Biochemist: The target is acyl carrier protein from Actinomycetes.

Target sequence: MSTHDMDELVRGALHEIAPEADLRGLAPADDLRETLGLDSLDFLQLVEVLSERTGVRIDEDDYPRLDTLAGTVEFLTSAPQRS

Starting nanobody: QVQLQESGGGLVQPGGSLRLSCSASGSTDDIAIIGWYRQALGKQRELVANILAPRFTDYIDSVKGRFTISRDNAKNMVYLQMNSLKPEDTAVYFCNAVARRPGRPGGYVKYWGQGTQVTVSS

Predicted complex (target, then binder):
Amino acid sequence: MSTHDMDELVRGALHEIAPEADLRGLAPADDLRETLGLDSLDFLQLVEVLSERTGVRIDEDDYPRLDTLAGTVEFLTSAPQRS
Amino acid sequence: QVQLQESGGGLVQPGGSLRLSCSASGSTDDIAIIGWYRQALGKQRELVANILAPRFTDYIDSVKGRFTISRDNAKNMVYLQMNSLKPEDTAVYFCNAVARRPGRPGGYVKYWGQGTQVTVSS
């Protein structure tokens, strides 16, 4: 999956989690949770949506890499698929 | 399926410290998020701190730098170290766990303890 396609996938998941947020104002380096007001359950749901749609395993050790839009896209494009 | 038991509340003077403990039992492997909420008299219950299992923590701004959440997985214990306490920290503090529901997907169940009173009085 291209970086562009992954960016759109992540933005789609964010829209489901935070439908009232204006994602056009979200810069790639912005902190996702602070910028969009996501609580811990929202974040867990985001992780599950991303894992299901990409086939990428996301463990608790990976969470710090999901701080920003850019970091999330990079992690998902570079991570091995679940077997 | 998860049972939560708080302890460590009490009366303390401003600037003092308390350490709250939460013992988790039952299906503890299903817990994805555990943490602390508080409810002051006449107010809505609010988040204080969470641990997303196990190495990722959140705090509300008003407690950052004063409160520290920690977890001992071997003992199924979660702690809230509260330093530099202020009268506005007075509340009933609740342990909360968010656990994966059997038969999901995407399903979570919230569990609450009974609460422990923290009173900060000048």

Structural biologist: All structures and effects here are computed predictions, with no binding measurements behind them.

Biochemist: What does the first trial, G107E+K110Y, do? I'm numbering sequentially along each chain.

Structural biologist: Both edits are in the binder's CDR3, and their earlier contacts are unknown because the starting design has no reliable docking position. The pair is predicted to stabilize the complex and becomes the parent sequence. Y110 grazes the target's L41, while E107 makes no consistent contact. A hydrophobic ring may suit that leucine better than lysine does, but neither edit can be credited alone.

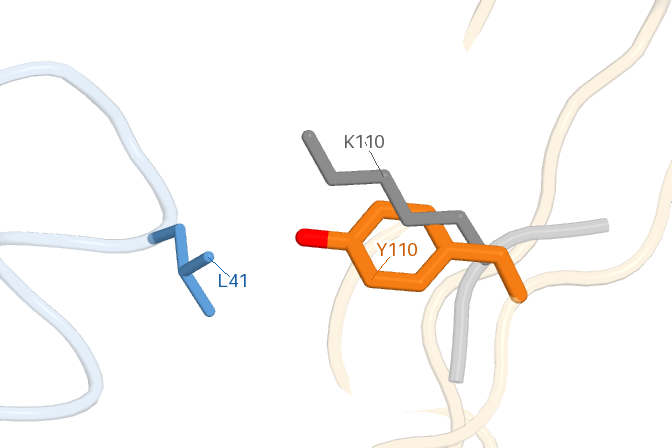
K110Y beside target L41, with the old side chain gray, the new one orange and target residues blue. Dashes in these pictures mark polar contacts in a single prediction; the text counts only contacts that most of the models share.

Biochemist: What about A32R+F56R?

Structural biologist: The binder's A32, in CDR1, rests on target L44, and its F56, in CDR2, lies against target R33, F43 and Y63. These edits are predicted to destabilize the complex greatly, leaving no dependable placement. Both put a charge against hydrophobic surface, a likely cost.

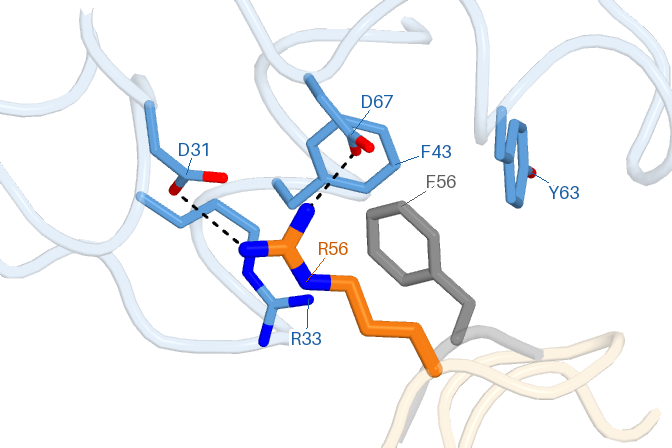
F56R with target R33, F43 and Y63.

Biochemist: And L52Y, in CDR2?

Structural biologist: The leucine sits against the target's S40, F43 and Y63. Tyrosine is predicted to destabilize the complex severely. The binder no longer settles into a clear position, perhaps because the rigid ring cannot fit leucine's space.

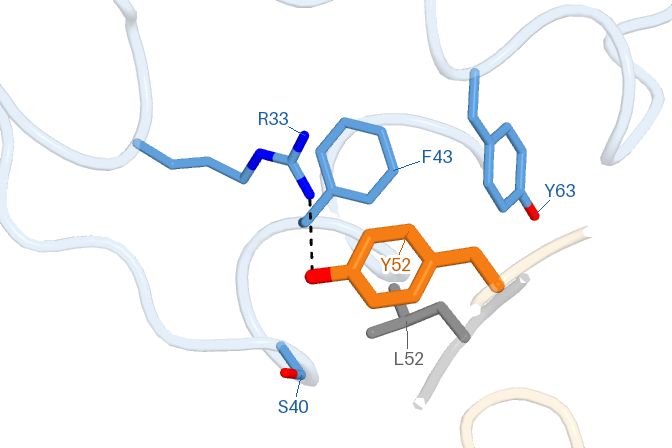
L52Y with target S40, F43 and Y63.

Biochemist: How does A53F+F56Q fare?

Structural biologist: In the binder's CDR2, A53 touches target E60, and F56 covers target R33, F43 and Y63. A large destabilization is predicted, with docking uncertain. Phenylalanine could crowd E60, or polar glutamine could be a poor partner for the aromatic rings.

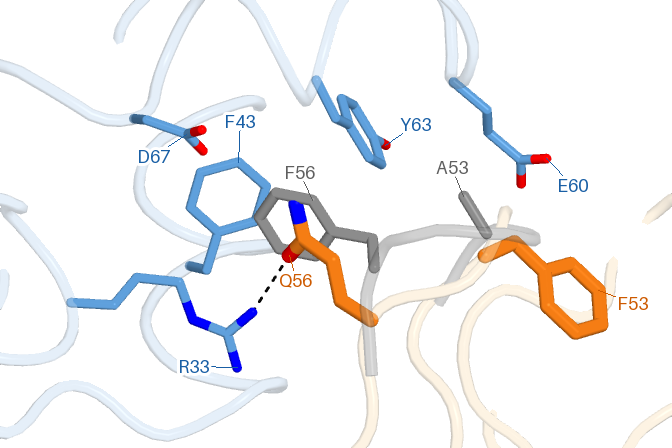
A53F+F56Q with target R33, F43, E60 and Y63.

Biochemist: What happens with Y110M?

Structural biologist: The binder's tyrosine only brushes target L41. Methionine is predicted to destabilize the complex, and no reliable arrangement emerges. Hydrophobicity alone seems insufficient here, though so light a contact hardly explains the result.

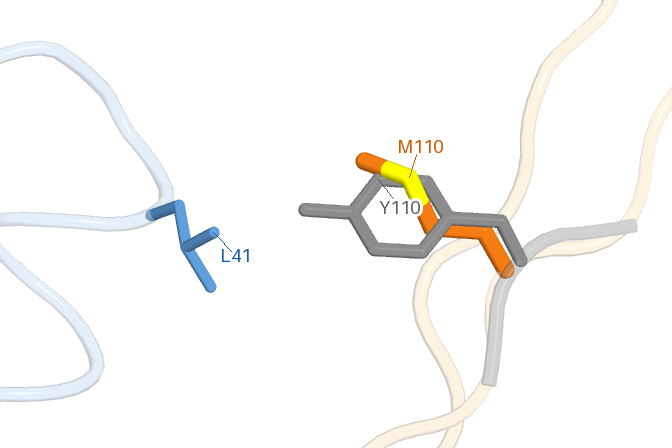
Y110M beside target L41.

Biochemist: And F56R by itself?

Structural biologist: It replaces the binder's ring lying on target R33, F43 and Y63. This edit alone is predicted to destabilize the complex greatly, again without a settled position. Arginine probably sacrifices hydrophobic packing while bringing a positive charge near R33.

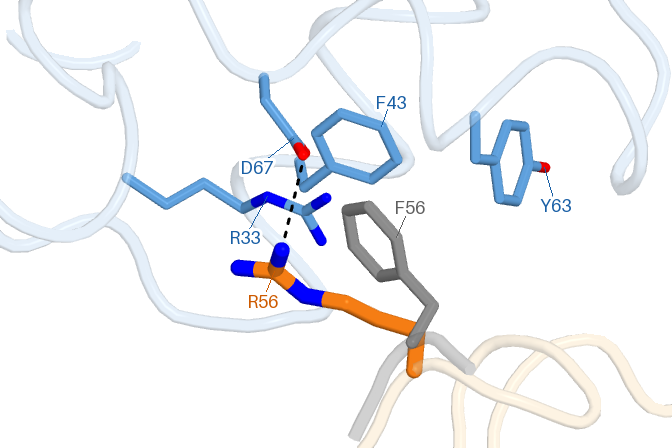
F56R with target R33, F43, Y63 and D67.

Biochemist: What does Y110G do?

Structural biologist: It removes the side chain that skims target L41. The complex is predicted to be strongly destabilized, and the binder's placement becomes unclear. With glycine worse than methionine, I suspect bulk here supports CDR3's shape.

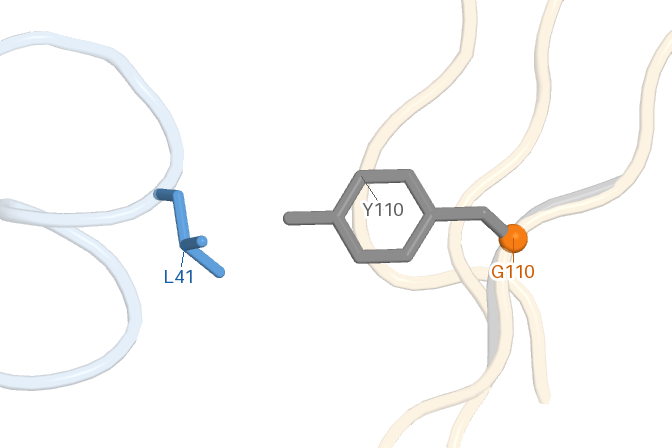
Y110G beside target L41, overlaid on the parent sequence's pose.

Biochemist: How about A53G+P105L?

Structural biologist: The binder's A53 touches target E60, while P105, in CDR3, has no regular partner. Together the edits are predicted to destabilize the complex, with no trustworthy docking. Losing alanine's methyl or proline's rigidity could loosen a loop, but this trial cannot separate them.

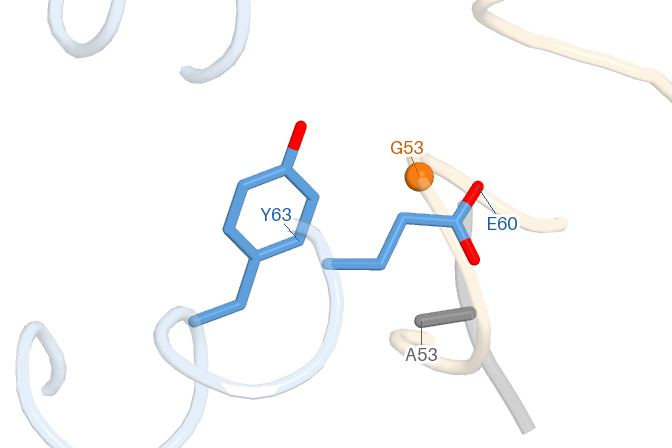
A53G with target E60 and Y63, overlaid on the parent sequence's pose.

Biochemist: And D58G?

Structural biologist: This CDR2 aspartate forms a salt bridge with target R33 and a hydrogen bond to target S40. Glycine is predicted to destabilize the complex. The binding position becomes uncertain, plausibly because both side-chain interactions disappear.

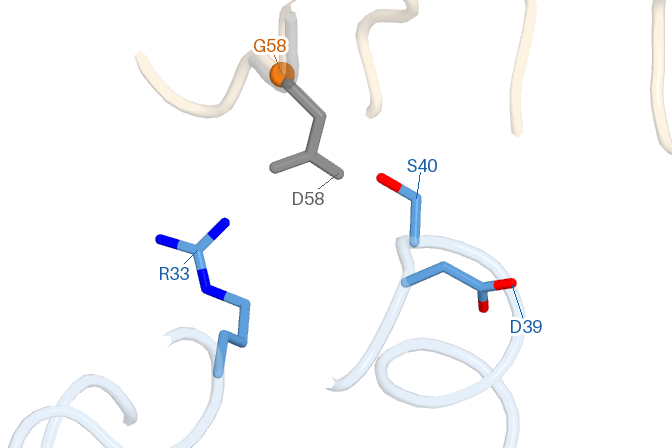
D58G with target R33, D39 and S40.

Biochemist: What comes of R55T+F56V?

Structural biologist: The binder's R55 has no lasting contact, and F56 lies on target R33, F43 and Y63. This pair is predicted to stabilize the complex and joins the parent sequence. T55 makes a backbone hydrogen bond to R33, while V56 keeps phenylalanine's partners and adds target S40.

CDR2's other contacts shift too. L52 trades target S40 for L44, A53 reaches target Y63, and D58 loses its salt bridge and sits near the like-charged target D39. A compact hydrophobic side chain may let the loop seat better, although removing arginine near R33 could also help.

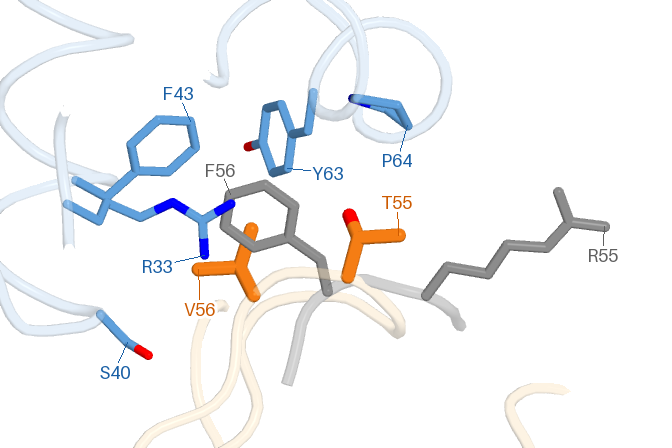
R55T+F56V with target R33, S40, F43 and Y63.

Biochemist: What about G106L, in CDR3?

Structural biologist: The glycine makes only glancing contact with target E48. Leucine is predicted to stabilize the complex, so it is kept. It packs against target Q45 and V49, the binder's Y108 also reaches Q45, and D58 is no longer close to target D39. Covering more of the helix surface probably accounts for the gain.

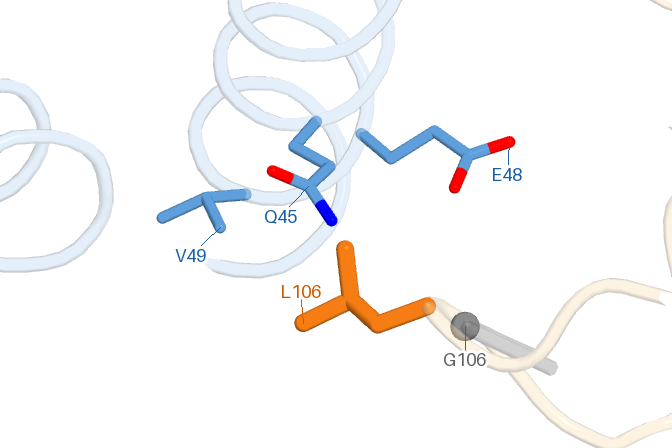
G106L with target Q45, E48 and V49.

Biochemist: And P105L on this parent sequence?

Structural biologist: The binder's proline has no persistent target contact. Stabilization of the complex is predicted, and the edit carries forward. L105 lies along target E48 and E52, presumably against their nonpolar stems, although the binder's D58 is again near target D39. The earlier loss with A53G+P105L may therefore reflect A53G or the different surrounding sequence.

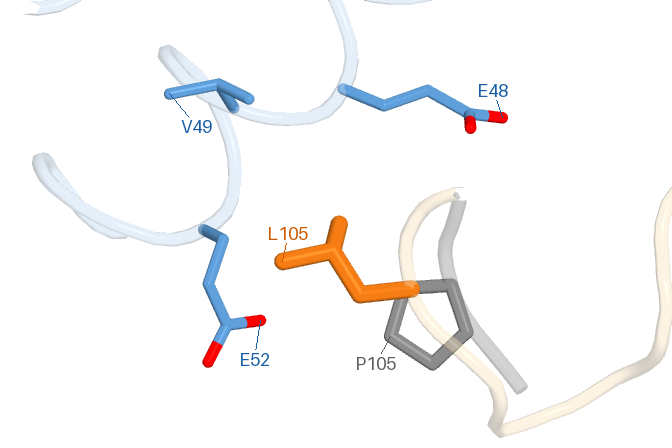
P105L with target E48, V49 and E52.

Biochemist: How does A32I+L52I do?

Structural biologist: Both binder residues touch target L44, and L52 also meets target Y63. The pair is predicted to destabilize the complex greatly. The isoleucines retain those contacts, and I52 adds target S40. However, the binder's L105 loses target E52, and Y108 loses packing on L44 and E48. The new shapes may shift the binder at CDR3's expense.

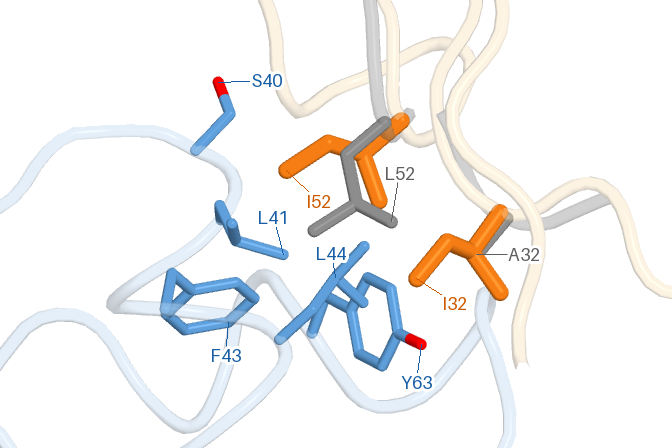
A32I+L52I with target S40, L44 and Y63.

Biochemist: What about V56S+R100Y?

Structural biologist: The binder's V56 packs against target R33, S40, F43 and Y63, and R100, in CDR3, forms a salt bridge with target E48. Here the prediction is a strongly destabilized complex. S56 hydrogen-bonds to R33, and Y100 rests on target L44 and E48. Valine's packing and the salt bridge are gone, as are T55's hydrogen bond and Y108's packing on E48. The new contacts apparently cannot compensate, though either edit could be responsible.

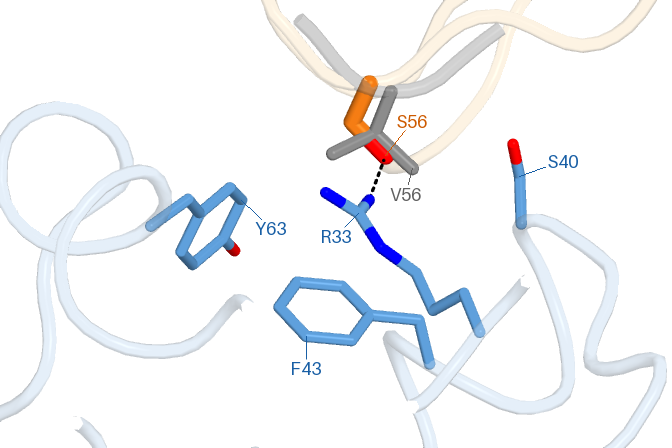
V56S with target R33, S40, F43 and Y63.

Biochemist: And L52I alone?

Structural biologist: The binder's leucine contacts target L44 and Y63. Even this conservative edit is predicted to destabilize the complex severely. I52 keeps Y63 but exchanges L44 for target S40. The binder's N50 gains S40 and D58 regains its salt bridge to target R33, but T55 loses its hydrogen bond and V56 loses S40. Given the tyrosine result as well, this site seems to depend on leucine's particular shape.

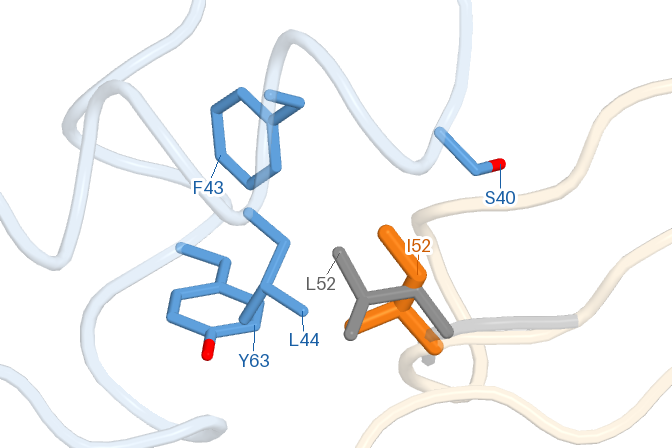
L52I with target S40, F43, L44 and Y63.

Biochemist: What does T57P+L106W do?

Structural biologist: The binder's T57, in CDR2, lightly touches target S40, and L106 sits on target Q45 and V49. A major destabilization of the complex is predicted, with no well-defined docking. Proline might distort CDR2, or tryptophan might be too bulky for leucine's site.

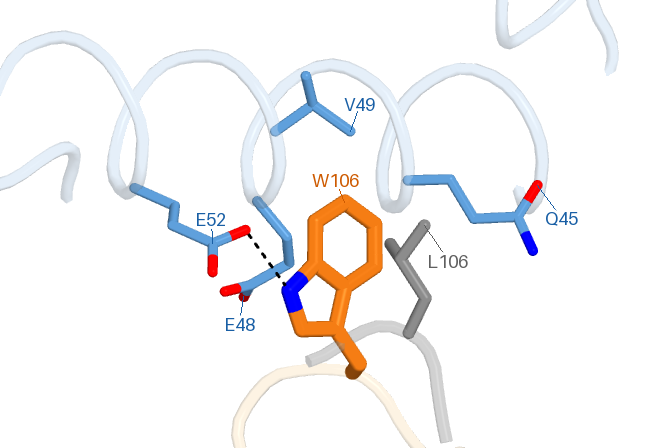
L106W with target Q45, E48, V49 and E52.

Biochemist: Which design is best overall?

Structural biologist: The one carrying R55T+F56V+P105L+G106L+G107E+K110Y. It is predicted to form a far more stable complex than the starting design, with a confidently modelled interface.

Final sequence: QVQLQESGGGLVQPGGSLRLSCSASGSTDDIAIIGWYRQALGKQRELVANILAPTVTDYIDSVKGRFTISRDNAKNMVYLQMNSLKPEDTAVYFCNAVARRPGRLLEYVYYWGQGTQVTVSS

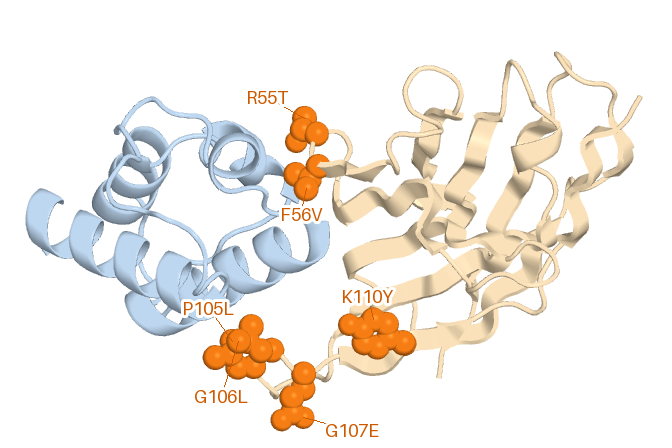
The final complex, with the target pale blue, the binder pale orange and side chains that differ from the start as orange spheres.

Biochemist: So what does this target want from a binder?

Structural biologist: The predictions favor closely fitting hydrophobic side chains over the target's L41, F43, L44 and Y63. The binder supplies these through A32 and I33 in CDR1, and leucine at 52, alanine at 53 and valine at 56 in CDR2. In CDR3, leucines at 105 and 106 extend the cover to target Q45, E48, V49 and E52, while Y108 spans L41, L44, Q45 and E48. Tyrosine is preferred at binder position 110, despite making little contact.

Polar partners complete the modelled interface: binder T55 with target R33, D58 with S40, R100 and Y108 with E48, and framework R71 with E60. The predictions argue against tyrosine or isoleucine at binder position 52, arginine at 56, glycine at 58, and methionine or glycine at 110. Polar residues at 56, larger ones at 32, any change at 53, proline at 57, tyrosine at 100 and tryptophan at 106 also look unfavorable, though these appear only in paired edits.